The difficulty with this site on the DUF6265 domain-containing protein from Gammaproteobacteria is its mixed chemistry. Aliphatic and aromatic side chains lie among arginines and carboxylates on a surface of strands and loops, so a binder has to cover greasy patches without stranding nearby charges. All structures and binding effects here came from computation, not measurement.

Target sequence: MIRKLAGLFLLTPFLSARADIADLRWMAGCWSQDGRESGSVEQWTAPAGGTILGMSRIVSGGKTVAFEFLRIVEEEDGWIRLVASPSGQETARFKLVSMSTNEVIFENPDHDFPQRIIYRLDSDSNLVGRIEREVNGTERTADFPMTRTKCGSEDESE

Starting minibinder, 79 residues: MRRRRFDPDREYESFSELVDAFFEDPTADPAELFRAVGRVYDRMRESGEPIPPGFYYLILAMAARYPPEADEFLRRRGR

The predicted pose of the binder on its target:
Amino acid sequence: MIRKLAGLFLLTPFLSARADIADLRWMAGCWSQDGRESGSVEQWTAPAGGTILGMSRIVSGGKTVAFEFLRIVEEEDGWIRLVASPSGQETARFKLVSMSTNEVIFENPDHDFPQRIIYRLDSDSNLVGRIEREVNGTERTADFPMTRTKCGSEDESE
Amino acid sequence: MRRRRFDPDREYESFSELVDAFFEDPTADPAELFRAVGRVYDRMRESGEPIPPGFYYLILAMAARYPPEADEFLRRRGR
Repeated sequence: MIRKLAGLFLLTPFLSARADIADLRWMAGCWSQDGRESGSVEQWTAPAGGTILGMSRIVSGGKTVAFEFLRIVEEEDGWIRLVASPSGQETARFKLVSMSTNEVIFENPDHDFPQRIIYRLDSDSNLVGRIEREVNGTERTADFPMTRTKCGSEDESE
Repeated sequence: MRRRRFDPDREYESFSELVDAFFEDPTADPAELFRAVGRVYDRMRESGEPIPPGFYYLILAMAARYPPEADEFLRRRGR
């Protein structure tokens, strides 16, 4: 019998195998939205108190034209959820359905669009947000690549 | 379903039809597509209907593909 098998798999939870909001620490930081006007950003806090807080902002023509407040929260029913509150629009809630070392998937199949929100860290400096809609087995996707910046220093974008 | 063709002269009634057009018709005129999105948004605002968060995400996706048209659209509506 392999030594790791006896204590880890059958009787105690494997520490790093469980879905835990703390395992989303890789999202934390300040991110410049690639290909958008300077000041178009996404920011995420480190996990604390069962929550991660986030925000996004789009700047166009020198003005903020849209923003979004986001939370990732452990809720009383045992689910981890992304709660998205875009400016001027209804709040939407998505369940965490998959998590790996560098990717997280949130789903709400009852939404018209999007039904999935995905974050993937492609490298230490590259985060990709993705939204998806699936209709009758056909997926429609859009990617939003972002580059890590120092918080409070949007001038580091290209 | 296969590709959906965007028709700028059609009165679109639902947001989801425009999502389909955006993803399925790469030949859609971007300015016309943004105008159609704006018309549906304005109808919902005028009727007092809640605006689903899908509008934000569709605009974000369209802006990634059509930056100049997105900038024009957002300037007119983000005041």

The binder initially met the target through helices 1, 3 and 4 and a loop. Each step modified the best design so far and was compared with it.

## Step 1: P53F

With P53F installed, the binder was predicted to be superior. Pro53, in helix 3, had touched the target's Pro86, Glu90 and Ala92. Phenylalanine gave up Glu90 but also reached Ala84, Phe94, His111 and Pro114, probably filling a largely nonpolar hollow that proline could not. Although binder Asp71 lost its hydrogen bond to target Ser60, P53F was carried forward.

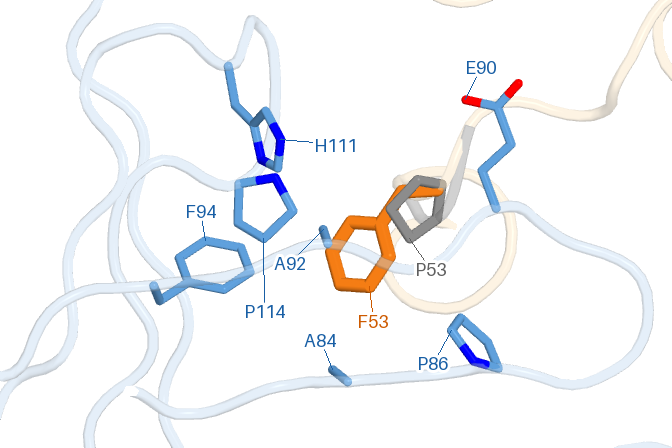
P53F near target Ala84, Pro86, Phe94 and Pro114, with the old side chain gray, the new one orange and target residues blue. Here and below, any dashes link polar atoms that lie close in one sampled model; the text goes by what most predictions agree on, which may be fewer bonds.

## Step 2: F23P, F53L, F55Y

For F23P, F53L and F55Y together, the computed verdict was a badly impaired binder. Phe23 in helix 1 had lain against target Phe113 and Arg140, whereas proline made no lasting contact and may have strained the helix. Leu53 stayed in the hollow but lost target Pro114, and Tyr55 lost a marginal contact with target Gln89. The blame could not be divided among them.

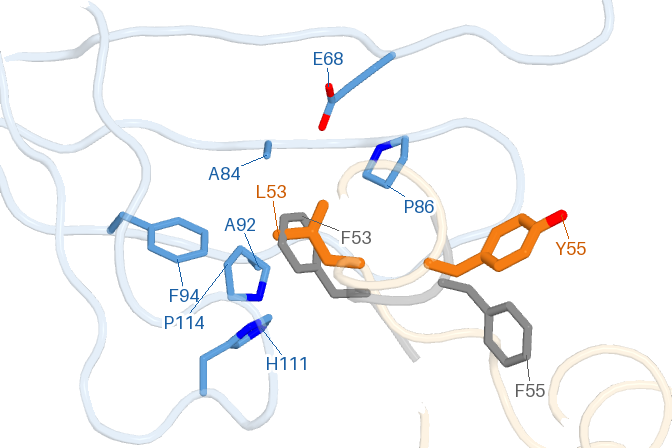
F53L and F55Y, with target Ala84, Pro86, Phe94 and Pro114.

## Step 3: F55S, L58V, L74Q

Swapping in F55S, L58V and L74Q left a much weaker predicted binder, which could not be placed reliably on the target. In helix 3, Phe55 and Leu58 had only grazed target Gln89 and Phe113, while Leu74 in helix 4 had rested on target Ser60 and Val65. All three replacements removed hydrophobic bulk, which may have hurt the binder's own fold as well as the interface.

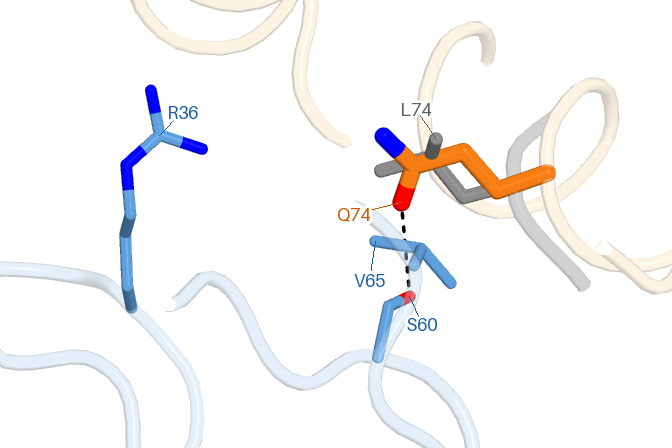
L74Q beside target Arg36, Ser60 and Val65.

## Step 4: E24D, L58I, A61R

The modelled effect of E24D, L58I and A61R on binding was strongly unfavorable, and no trustworthy complex emerged. Binder Glu24 had formed a salt bridge with target Arg140, Leu58 had brushed Phe113, and Ala61 had sat just within reach of Ile131, Ala142 and Phe144. A long, charged arginine plausibly fitted that nonpolar spot poorly, but it was not tested alone.

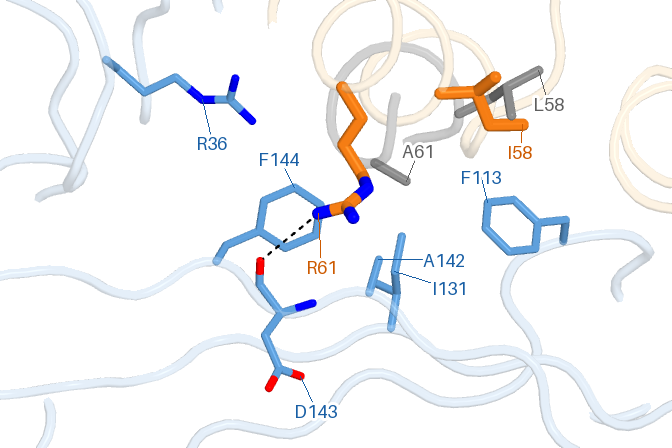
A61R and L58I, with target Phe113, Ile131, Ala142 and Phe144.

## Step 5: F23E, L60K, L74N

Against the best design so far, the F23E, L60K and L74N variant was predicted to bind worse. Glu23 kept target Arg140 but lost Phe113. Lys60 retained leucine's contacts with target Ile58 and Phe144, adding a salt bridge to Glu42 and a backbone hydrogen bond to Arg36. Asn74 hydrogen-bonded to target Ser60 but left Val65. The new polar bonds apparently did not repay the lost nonpolar contact.

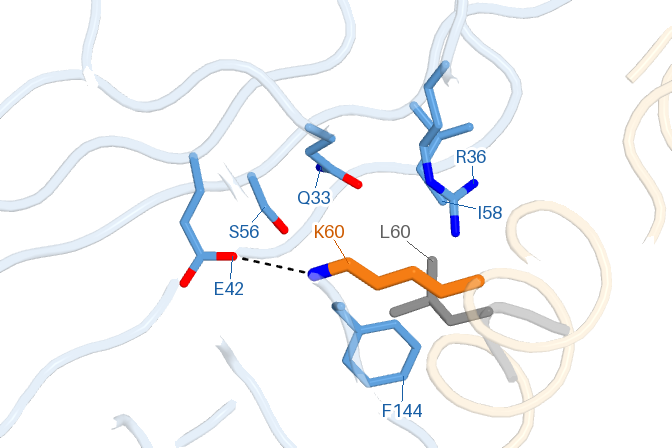
L60K among target Arg36, Glu42, Ile58 and Phe144.

## Step 6: A70L

With A70L in place, the model gave an inferior binder. Ala70 in helix 4 had only skimmed target Arg36, and leucine found no consistent partner. The extra bulk bought nothing, though the contacts did not explain why it hurt.

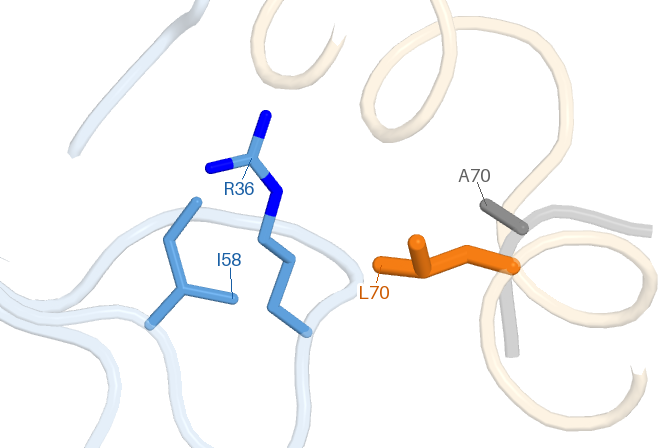
A70L, with target Arg36 and Ile58.

## Step 7: S16M

The predicted verdict on S16M was an improved binder. Ser16 in helix 1 had hydrogen-bonded to target Asp112. Methionine lay against both Asp112 and Phe113, while binder Tyr12 took over the hydrogen bond. The design thus seemed to gain cover for an aromatic ring while keeping the carboxylate satisfied. S16M was kept.

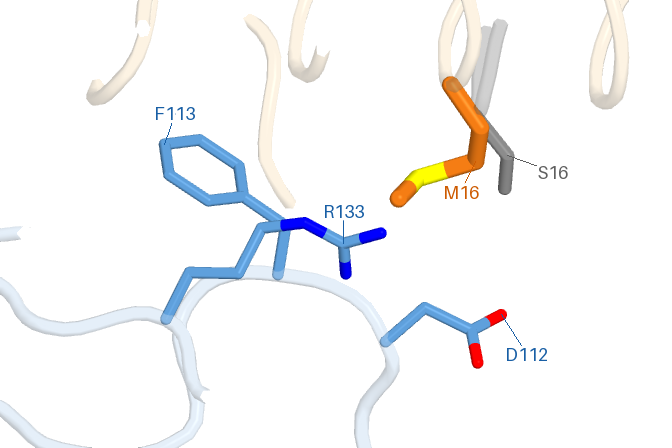
S16M beside target Asp112, Phe113 and Arg133.

## Step 8: I51L, L60A, D71G

Introducing I51L, L60A and D71G weakened predicted binding. In the binder's loop, Leu51 still touched target Gln89 but lost the backbone-to-backbone hydrogen bond with Glu90. Ala60 kept target Phe144 and gained a backbone hydrogen bond to Arg36, but no longer reached Ile58. Gly71, like the aspartate, hardly met target Ser60. Thinner packing and a looser loop could both have contributed.

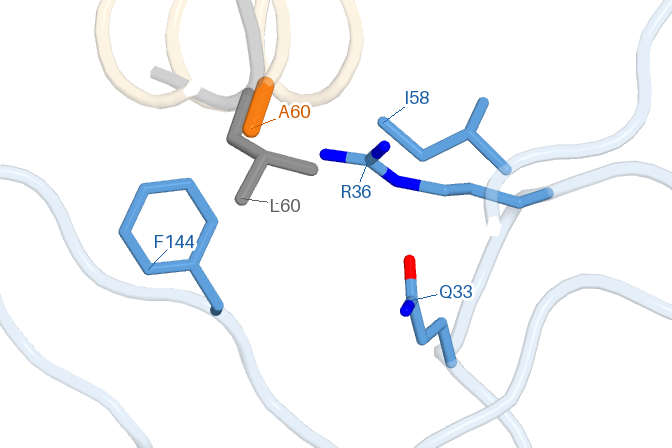
L60A, with target Arg36, Ile58 and Phe144.

## Step 9: E11S

E11S had an unfavorable computed effect on binding. Neither residue at this helix 1 position held a contact with the target. Neighboring Tyr12 lost its hydrogen bond to target Asp112, but other contacts formed, including a salt bridge from binder Glu24 to Arg133. Any cause was probably indirect.

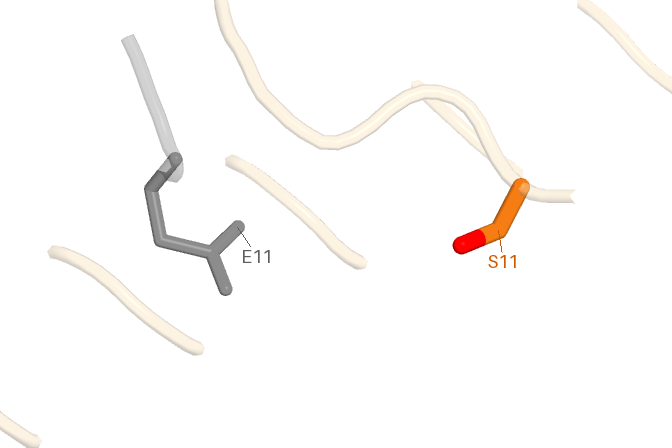
E11S, with the old binder laid onto the new pose and no target residue near enough to draw.

## Step 10: Y57S, A64E, L74W

The variant carrying Y57S, A64E and L74W was predicted to bind better than the best design so far. Tyr57 in helix 3 had hydrogen-bonded to target Glu68 and touched Phe113, Pro114, Ile117 and Ile131. Serine kept only Phe113 and Pro114, but binder Phe53 now reached Ile117.

Glu64 leaned on target Phe144, where alanine had merely grazed Asp143. Trp74 spread across target Ile58, Ser60 and Val65, where leucine had by then touched only Val65, and binder Asp71 regained its hydrogen bond to Ser60. The broad indole ring offered a plausible explanation, but no replacement was isolated. All three were carried forward.

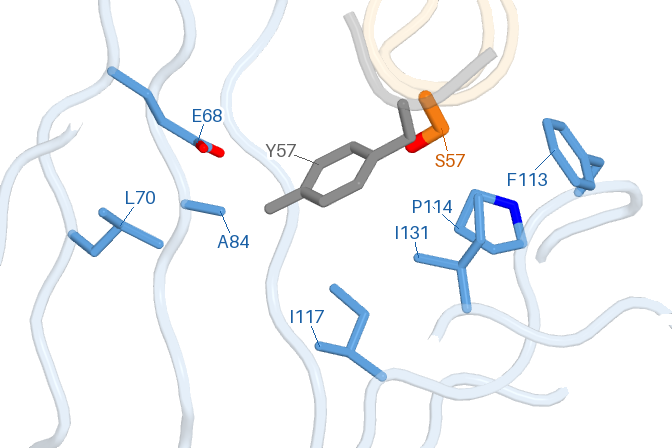
Y57S, with target Glu68, Phe113, Pro114, Ile117 and Ile131.

## Step 11: I51L, F53W, G54D

With I51L, F53W and G54D installed, the binder was predicted to be far inferior. Leu51 preserved the loop's contacts this time. Trp53 kept phenylalanine's partners, adding target His111 and a hydrogen bond to the Ala84 backbone. Asp54 hydrogen-bonded to the backbone of target Phe113, which glycine had scarcely touched, but brought a negative charge close to Asp112. Binder Met16 also lost Phe113. Repulsion was a reasonable suspect, though crowding by tryptophan could not be excluded.

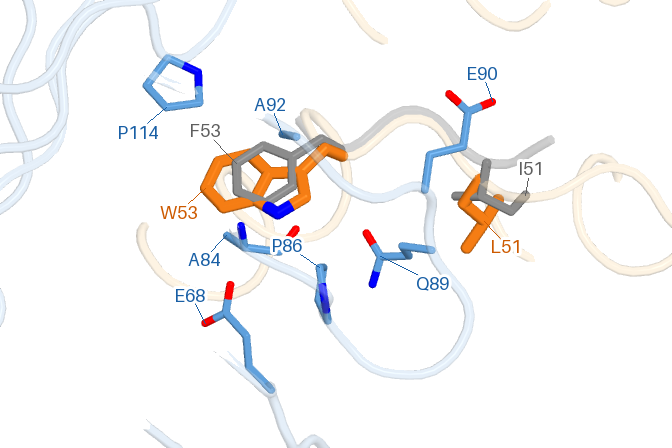
F53W and I51L, with target Ala84, Pro86, Gln89 and Glu90.

## Step 12: P50R

For P50R, the modelled verdict was an equivalent binder, and proline stayed. Arginine kept this loop position's contact with target Glu90 and added a salt bridge to it. Such a pair may gain little once both charges have shed water.

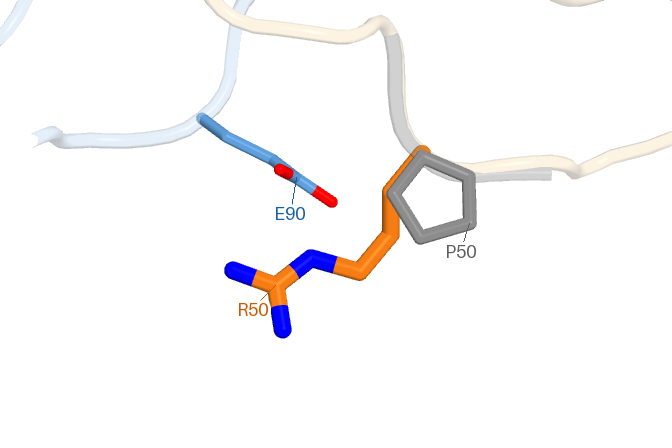
P50R beside target Glu90.

## Step 13: L60M

Swapping in L60M left predicted binding about as good, so leucine remained. Both side chains lay against target Ile58 and Phe144, suggesting that either medium-sized hydrophobe could cover this patch.

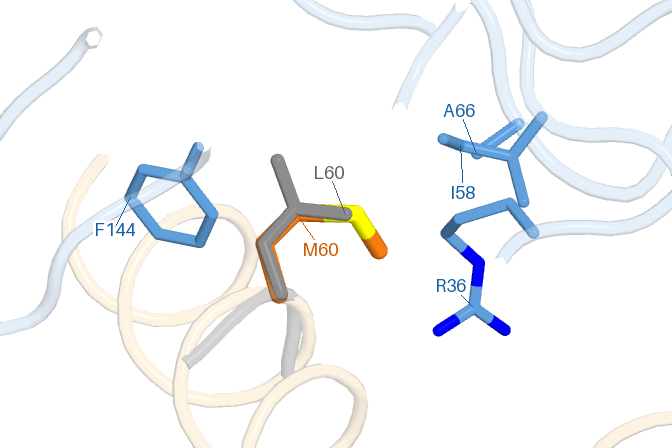
L60M, with target Arg36, Ile58, Ala66 and Phe144.

## Step 14: F53Y

The computed effect of F53Y was essentially null, and phenylalanine was retained. Tyrosine occupied the same hollow and hydrogen-bonded to target Glu68, but lost Ile117. The polar gain and nonpolar loss may have cancelled.

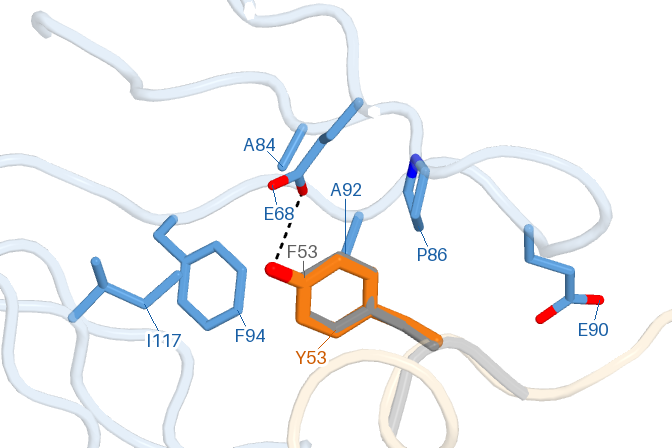
F53Y among target Glu68, Ala84, Pro86, Phe94 and Ile117.

## Step 15: V19Y

V19Y was predicted to bind far worse than the best design so far. Val19 in helix 1 had nestled against target Phe113 and Arg133, while the tyrosine variant yielded no dependable binding arrangement. The space was probably too tight for a ring.

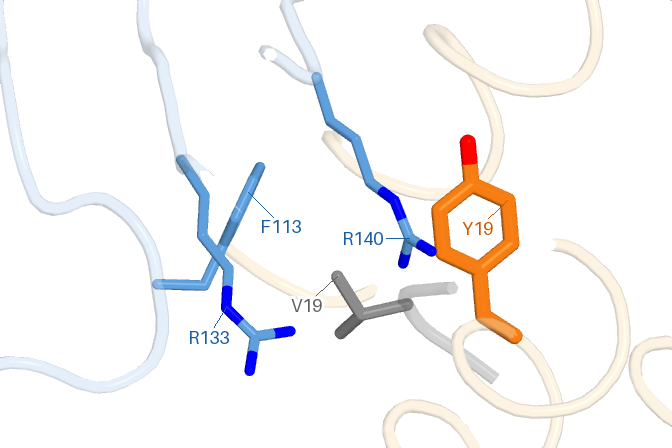
V19Y, with target Phe113, Arg133 and Arg140.

## Step 16: F23I

With F23I installed, the modelled binder was greatly inferior. Isoleucine still met target Phe113, Arg133 and Arg140, but lost Thr141. The binder's Glu24 salt bridge to Arg140 also disappeared, as did the Met16 contact with Phe113 and the Phe53 contact with Ile117. Hydrophobicity alone seemed insufficient here, perhaps because a flat ring suits aromatic and arginine neighbors better.

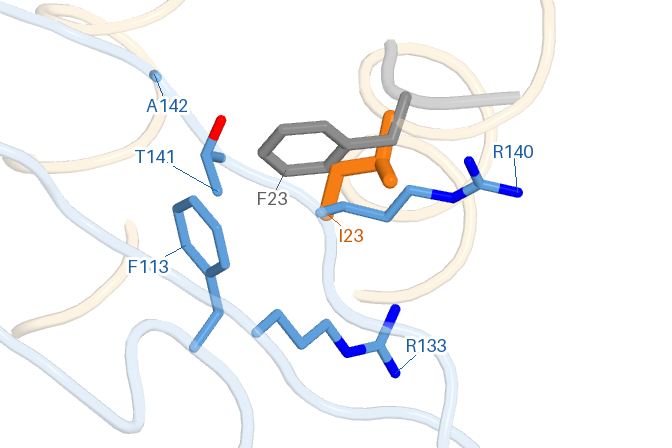
F23I among target Phe113, Arg133, Arg140 and Thr141.

## Step 17: E24D

The predicted verdict on E24D alone was an equivalent binder, and glutamate stayed. Aspartate preserved both the contact and the salt bridge with target Arg140, so length seemed unimportant. That pointed toward L58I or A61R in step 4, although the background had since changed.

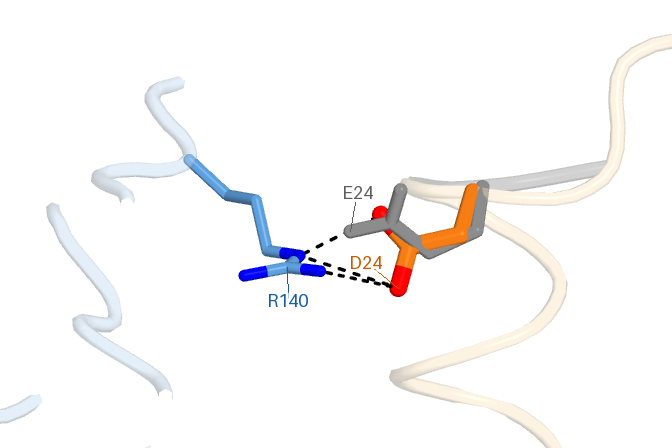
E24D beside target Arg140.

## Step 18: Y56V

Swapping in Y56V produced a much weaker predicted binder. The binder's Tyr56, in helix 3, had hydrogen-bonded to target Ser56, made a backbone hydrogen bond to Gln89, and lain against Glu68, Pro86 and Gln89. Valine instead touched Ile58, Val65 and Ala66 as the binder shifted position. Binder Pro50 and Ile51 lost their packing, and Glu24 its salt bridge, suggesting that the tyrosine had helped seat the whole interface.

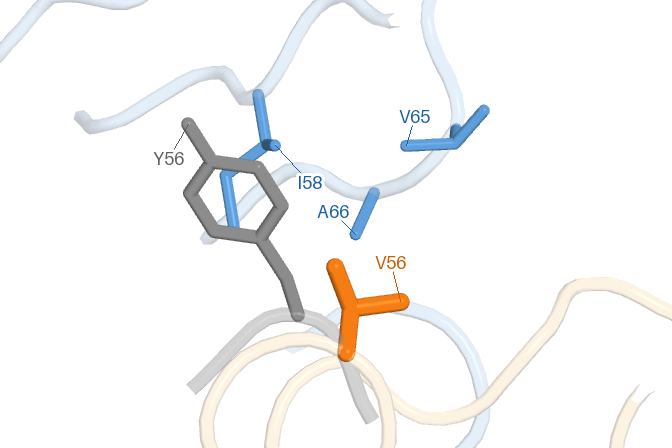
Y56V, with target Ile58, Val65 and Ala66 and the old binder laid onto the new pose.

## What the target wanted

The best design overall came from step 10 and carried S16M, P53F, Y57S, A64E and L74W. It was predicted to bind far better than the start, with a confidently modelled interface.

Final sequence: MRRRRFDPDREYESFMELVDAFFEDPTADPAELFRAVGRVYDRMRESGEPIPFGFYSLILAMAERYPPEADEFWRRRGR

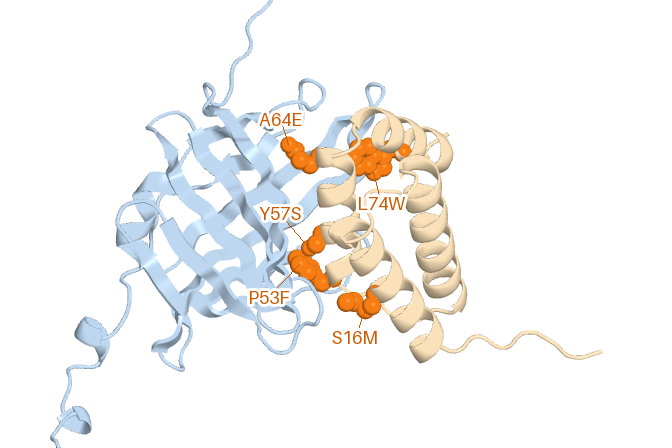
The final complex, with the target pale blue, the binder pale orange and side chains that differ from the start as orange spheres.

In helix 3, the predictions favored phenylalanine or tyrosine at binder position 53 for the hollow around target Pro86 and Phe94, tyrosine at 56 for packing and hydrogen bonding, and leucine or methionine at 60 over target Ile58 and Phe144. In helix 1, they favored Met16, a compact Val19 and an aromatic Phe23 around target Phe113, with acids at 20 and 24 facing Arg133 and Arg140. Trp74 over target Ile58 and Val65 was supported only together with Ser57 and Glu64.

The predictions argued against a large ring at binder position 19, loss of the rings at 23 or 56, and the A70L and E11S replacements. Less certainly, since these came in groups, they disfavored an acid at 54 near target Asp112, arginine at 61, and polar residues at 74. Overall, they favored well-fitted nonpolar coverage over extra salt bridges or hydrogen bonds.